User: The target is methylmalonyl-CoA mutase: MSEDSTRNVRCLVAKVGLDGHDRGAHVITRAFRDAGFEVIYSGLHKAPDEIVQAAVQEDVDVLGISILSGAHNTLVPKIIEGLAEYDAAEDTLVIVGGIIPDEDRADLEAAGVDAIFGPGTPMADTISFIESNAPHRD
The starting nanobody is: EVQLVESGGGLVQAGGSLGLSCSASGLISDIYYMGWYRQAPGKQREFVARIRRRLGNNYADTVKGRFTISRDNAKNTVYLQMNSLKPEDTAVYYCSSLNRPVRVYWGQGTLVTVSS

A model of the two together, with the target as the first chain:
Amino acid sequence: MSEDSTRNVRCLVAKVGLDGHDRGAHVITRAFRDAGFEVIYSGLHKAPDEIVQAAVQEDVDVLGISILSGAHNTLVPKIIEGLAEYDAAEDTLVIVGGIIPDEDRADLEAAGVDAIFGPGTPMADTISFIESNAPHRD
Amino acid sequence: EVQLVESGGGLVQAGGSLGLSCSASGLISDIYYMGWYRQAPGKQREFVARIRRRLGNNYADTVKGRFTISRDNAKNTVYLQMNSLKPEDTAVYYCSSLNRPVRVYWGQGTLVTVSS
């Protein structure tokens, strides 16, 4: 696939909740930009509504949610519900990064999370997933 | 409210094929996604395949190239064609739907046993 096919993918990378550490998000943002994606970083301490508004206003193809707290069962579904309120859920690829217990993975996936990547996942795998699954803007 | 009913499970030899179906009824106009999950004894339920209205189909790495998800919109039915079956595919297979606003429904499950 040519490099040109990824130039239209717009990603929002979001840190949600009270997580004050953004070093991993900046690494992800840089790696995504190096792969050719257009990347918006939401900043720290964002509420679900703020993330939804950013995703809708920027018309993103991919929403990457970085979550370290353990509030994933509450915050992630709230974000997806917000996307649905703006009729964006069907057009947005939702990826969750972080430590997600095995028993919670299927429920999050069924609720609209398209992929869950743990801390040890190679960045190339995340990038490959986006390349294969994000909507293409033609 | 949506009701999901799976069918097509059974006993099959390794290397064989089996087709599952999932019929949806009720408030089906609210469905965003439908998908298949499976749970082997003593394991957590895991993602198998998803079909979406506007995005492409998605598969777990363990089933790519062997399983195909498809939909018949006229029948409100989602199918999972399973080829080249392996003993590790033995599980109860569950259909799911994601509905507006964000509500997940599950079917009752259908057992697939792959004998070696």
Where do they meet?

Expert: Structures and binding outcomes here are all computed, not measured. Numbering runs sequentially along each chain, not by an antibody scheme. The binder's CDR2 faces acidic target residues E90, D91 and D114 and hydrophobic L93, F129 and P135. CDR1 lies near target E90, while CDR3 and the framework cover the helices bearing target I80, E81, A110 and A111.

User: Does V102A leave the nanobody binding better or worse?

Expert: Worse, by prediction. Valine touches target I80 and E81, whereas alanine reaches only E81, probably sacrificing useful hydrophobic contact. The starting design remains the current lead.

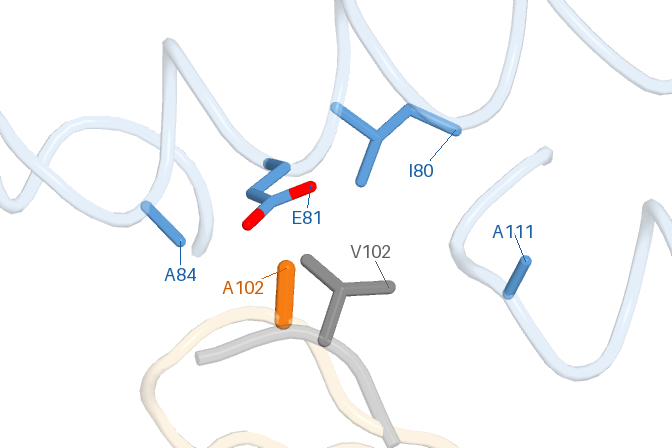
V102A near target I80, E81, A84 and A111, with the old side chain gray, the new orange and target residues blue. These views use one predicted model apiece and draw its polar contacts as dashes; the discussion ignores those that don't recur across predictions.

User: Is binding impaired by N99S+P101G?

Expert: Yes, predicted binding is impaired. Neither residue at 99 has steady target contact. Glycine replaces proline's packing against target E81 with a backbone hydrogen bond, and binder R100 loses its salt bridge to target D87. Added loop flexibility may hurt, but neither substitution is isolated.

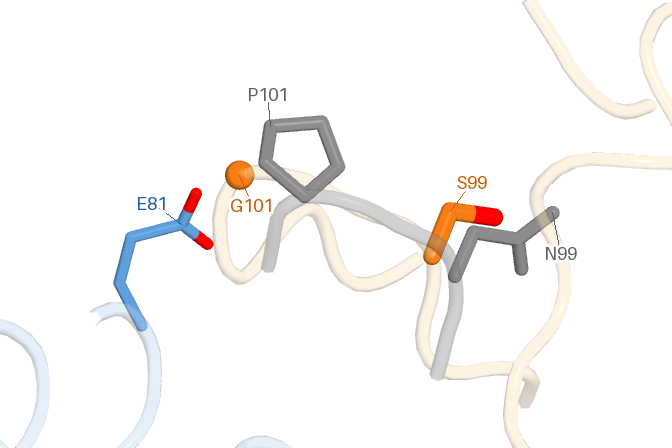
N99S+P101G with target E81.

User: Weaker or stronger with R52E?

Expert: Far weaker, as modelled. Arginine forms a salt bridge with target D114, which glutamate would likely repel. The variant cannot be placed reliably, so its contacts are unknown.

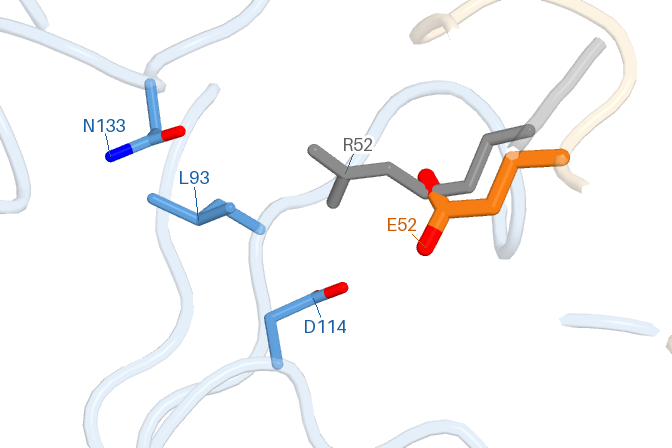
R52E with target L93, D114 and N133.

User: Should Y33V count as a gain-of-binding variant?

Expert: Yes, it gains predicted binding and becomes the current lead. Tyrosine touches target G112 and hydrogen-bonds to the A89 backbone; valine has no consistent partner. However, binder Y32, L55 and V102 gain contacts with target A89, D91 and A111, respectively, suggesting that removing the ring lets them settle closer.

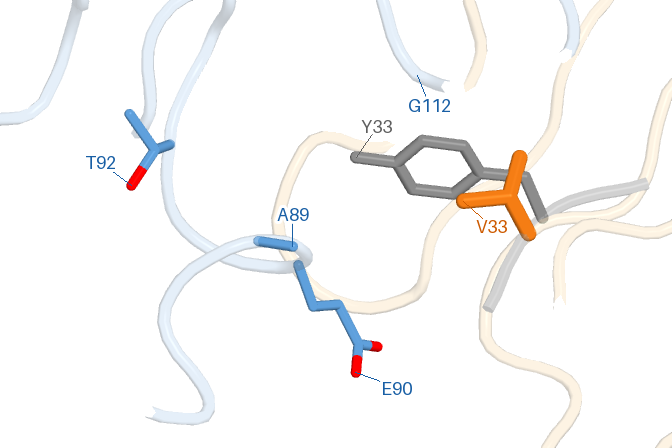
Y33V with target A89, E90, T92 and G112.

User: Is R52K better or worse than the current lead?

Expert: Far worse in the prediction. Lysine keeps the salt bridge to target D114 and adds hydrogen bonds to the A89 and T92 backbones. Binder V102, though, loses target I80 and A111, so the new bonds may come at the expense of packing elsewhere.

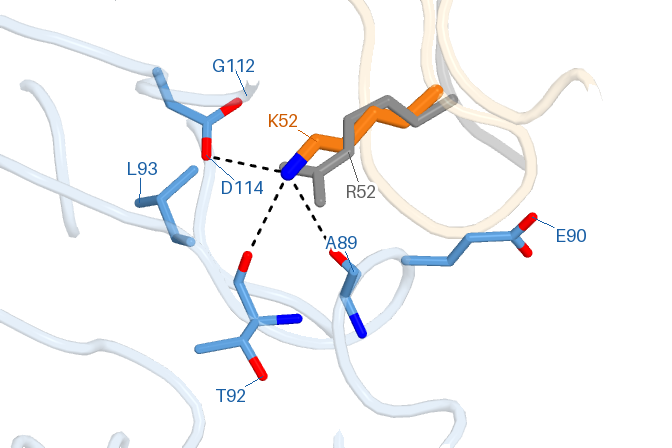
R52K with target A89, T92 and D114.

User: Does R50N impair binding?

Expert: No, computed binding is about the same, and R50 stays. Asparagine gives up arginine's salt bridge to target D114 and hydrogen bonds to the E109 and V113 backbones. The contacts don't explain why this costs so little.

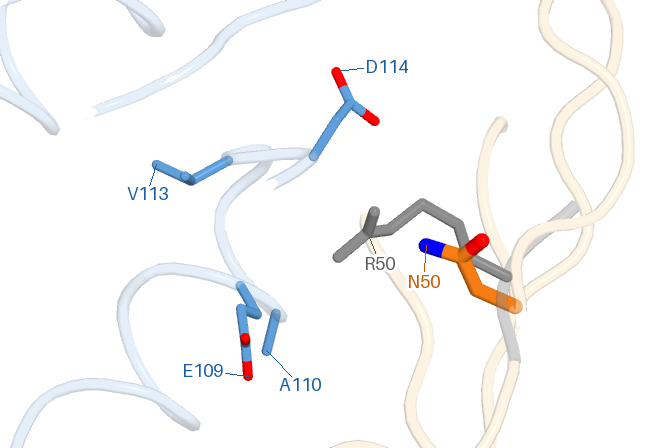
R50N with target E109, V113 and D114.

User: Weaker or stronger with L55K?

Expert: Much weaker, by prediction. Leucine rests against target D91, L93 and P135. Lysine retains the latter two, and its additions include a salt bridge to target D114 and hydrogen bonds to the A89 and T92 backbones. Binder F47 loses target E109. Burying a charge beside hydrophobic residues may cost more than those bonds repay.

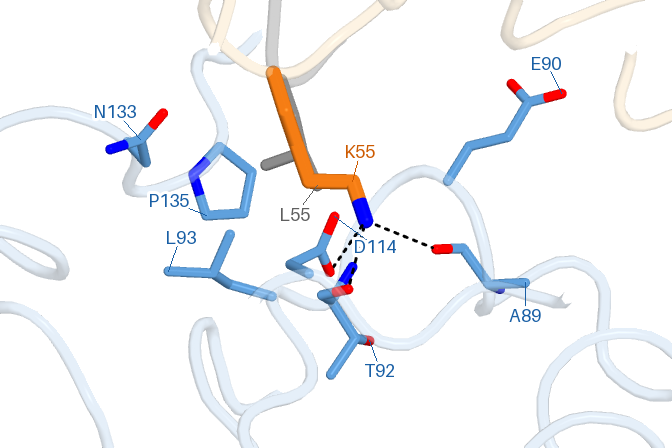
L55K with target A89, T92, L93, D114 and P135.

User: Does V104M gain binding?

Expert: No, it shows a large predicted loss. Valine sits against target A110 and A111, where the longer methionine may not fit. Without a trustworthy model of this complex, that remains a guess.

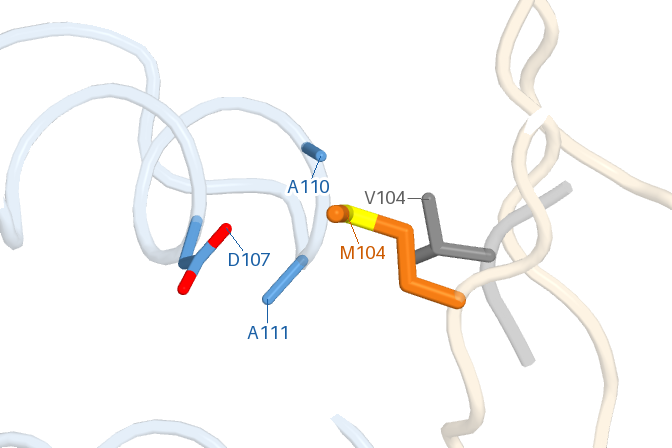
V104M with target D107, A110 and A111.

User: Does P101R leave binding better or worse?

Expert: Better, as computed, so it joins Y33V in the current lead. Proline's contact with target E81 disappears, and arginine makes no lasting replacement. Attraction to the acidic surface is plausible, but direct contacts don't explain the gain.

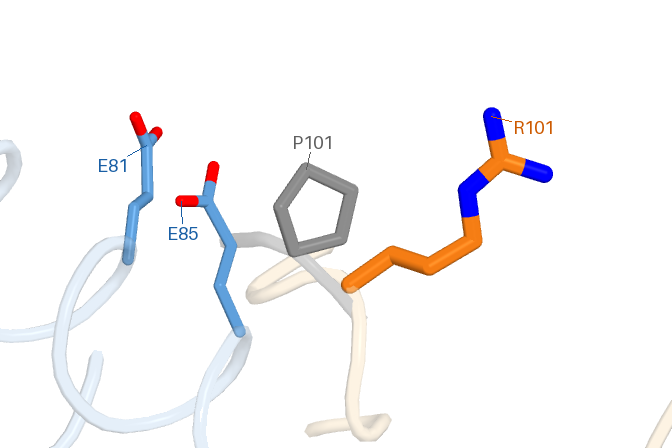
P101R with target E81 and E85.

User: Is binding impaired by R52K+L55F?

Expert: Yes, in the prediction. Lysine preserves the salt bridge to target D114, and phenylalanine adds target D91 to leucine's L93 and P135 contacts. Binder N58 gains a hydrogen bond to target N133, while binder R54 stops packing against target E90. Neither substitution can be blamed alone.

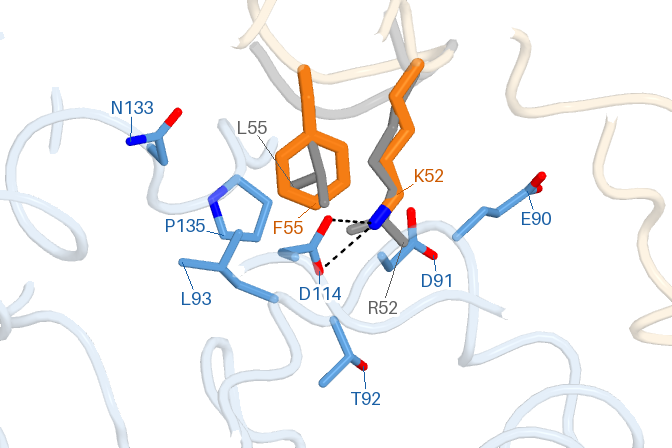
R52K+L55F with target D91, L93, D114 and P135.

User: Weaker or stronger with R52K+N58L?

Expert: Stronger, as modelled, and both enter the current lead. Lysine keeps the bridge to target D114, touches E90 and bonds to the A89 and T92 backbones. Leucine lies against target D114 and F129, which asparagine only grazes, while binder R50 loses hydrogen bonds to the target backbone. Since R52K alone hurts an earlier lead, leucine's hydrophobic contact may matter, but N58L is not isolated.

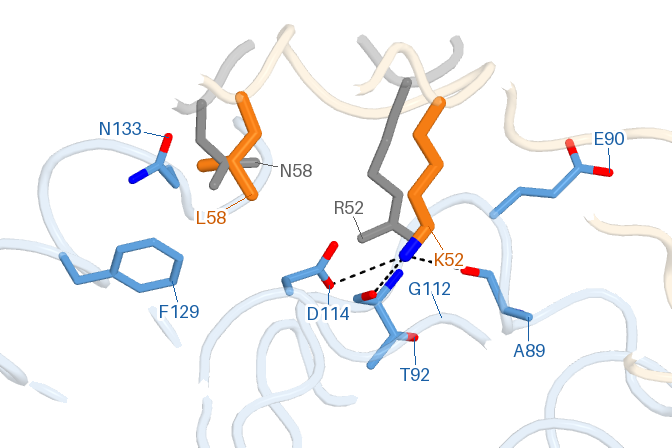
R52K+N58L with target A89, E90, T92, D114 and F129.

User: Is K52H+R101Y a gain-of-binding variant?

Expert: No, it loses predicted binding. Histidine keeps only the contact with target E90, and binder R100 loses its salt bridge there. At 101, arginine brushes target E81 and tyrosine has no steady partner. Losing the bridge to target D114 may matter, though both substitutions remove positive charge.

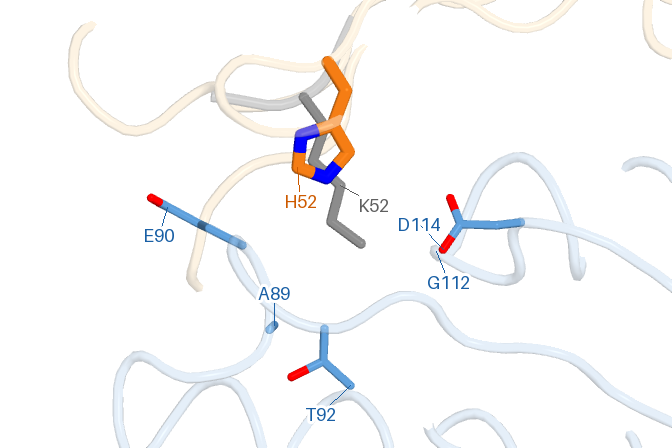
K52H with target A89, E90, T92 and D114.

User: Better or worse with L55F alone?

Expert: Worse, by prediction. Phenylalanine keeps leucine's contacts and adds target E90 and T92, but binder R54 loses its salt bridge to E90. The ring may crowd this patch despite touching more of it.

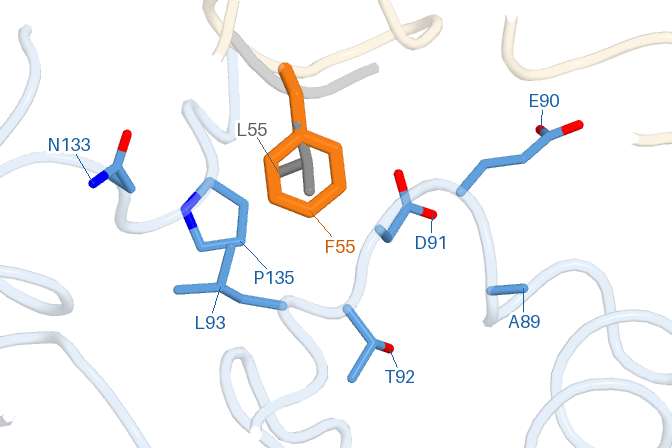
L55F with target E90, D91, T92, L93 and P135.

User: Does R53G impair binding?

Expert: No, modelled binding is roughly preserved, and the current lead keeps R53. Glycine only skims target E90, and the salt bridges from binder positions 53 and 54 to it both vanish. Such bridges may contribute little when exposed to water.

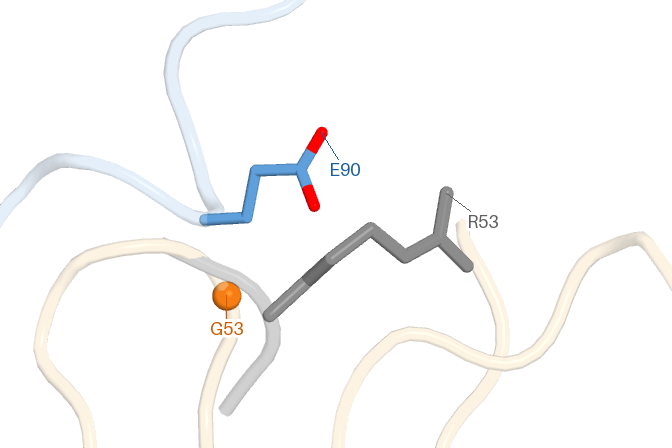
R53G with target E90.

User: Weaker or stronger with L58Y?

Expert: Far weaker, as computed. Tyrosine keeps target D114 but trades F129 for L93 and N133. Binder R50 gains hydrogen bonds to the target backbone, which apparently cannot make up for leucine's fit against target F129.

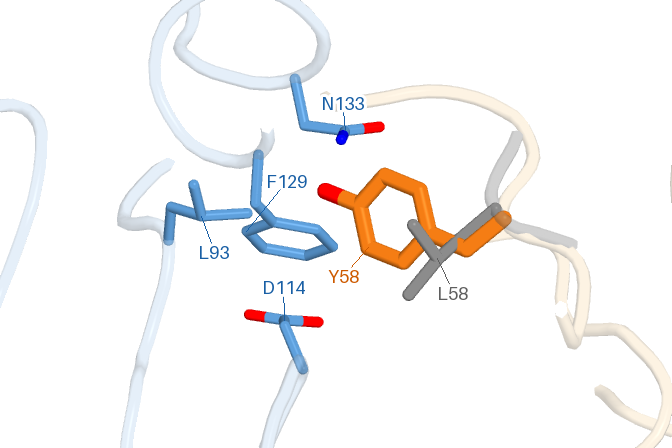
L58Y with target L93, D114, F129 and N133.

User: Should L98I count as a gain?

Expert: No, predicted binding falls. Both isomers touch target A111, but binder R54 and R100 lose salt bridges to target E90, even as binder K52 and R53 gain hydrogen bonds. Branching nearer the backbone may shift the loops.

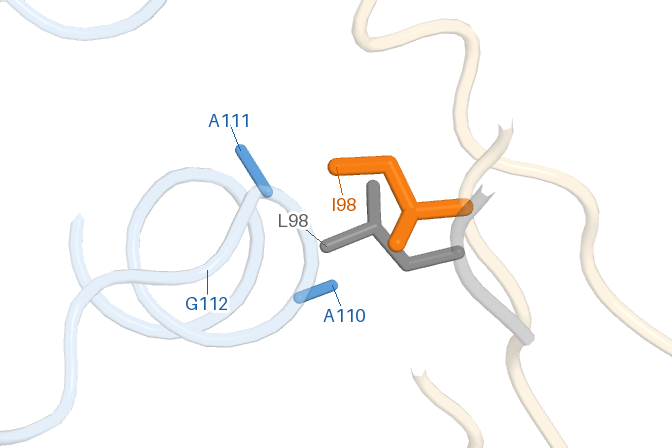
L98I with target A110, A111 and G112.

User: Which design is best overall?

Expert: Y33V+R52K+N58L+P101R, predicted to bind far better than the start, with a confidently modelled interface: EVQLVESGGGLVQAGGSLGLSCSASGLISDIYVMGWYRQAPGKQREFVARIKRRLGNLYADTVKGRFTISRDNAKNTVYLQMNSLKPEDTAVYYCSSLNRRVRVYWGQGTLVTVSS

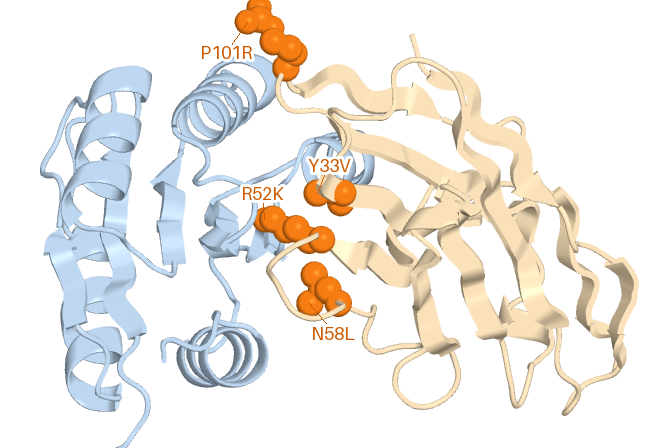
The final complex, with the target pale blue, the binder pale orange and substituted side chains as orange spheres.

User: What does this target want from a binder?

Expert: The predictions favor closely fitting aliphatic side chains: binder L55 against target L93 and P135, binder L58 against target F129, binder V102 against target I80, and binder L98 and V104 on the target's A110 and A111 patch. They also favor a positive residue at binder 52 facing target D114, although lysine comes out ahead of arginine only alongside N58L. At binder 33 and 101, valine and arginine are preferred despite little direct contact, while the arginines at 50 and 53 each appear replaceable.

They disfavor glutamate at binder 52, lysine or phenylalanine at 55, tyrosine at 58, isoleucine at 98, alanine at 102 and methionine at 104. Extra contacts alone are a poor guide, as several variants add hydrogen bonds yet lose predicted binding.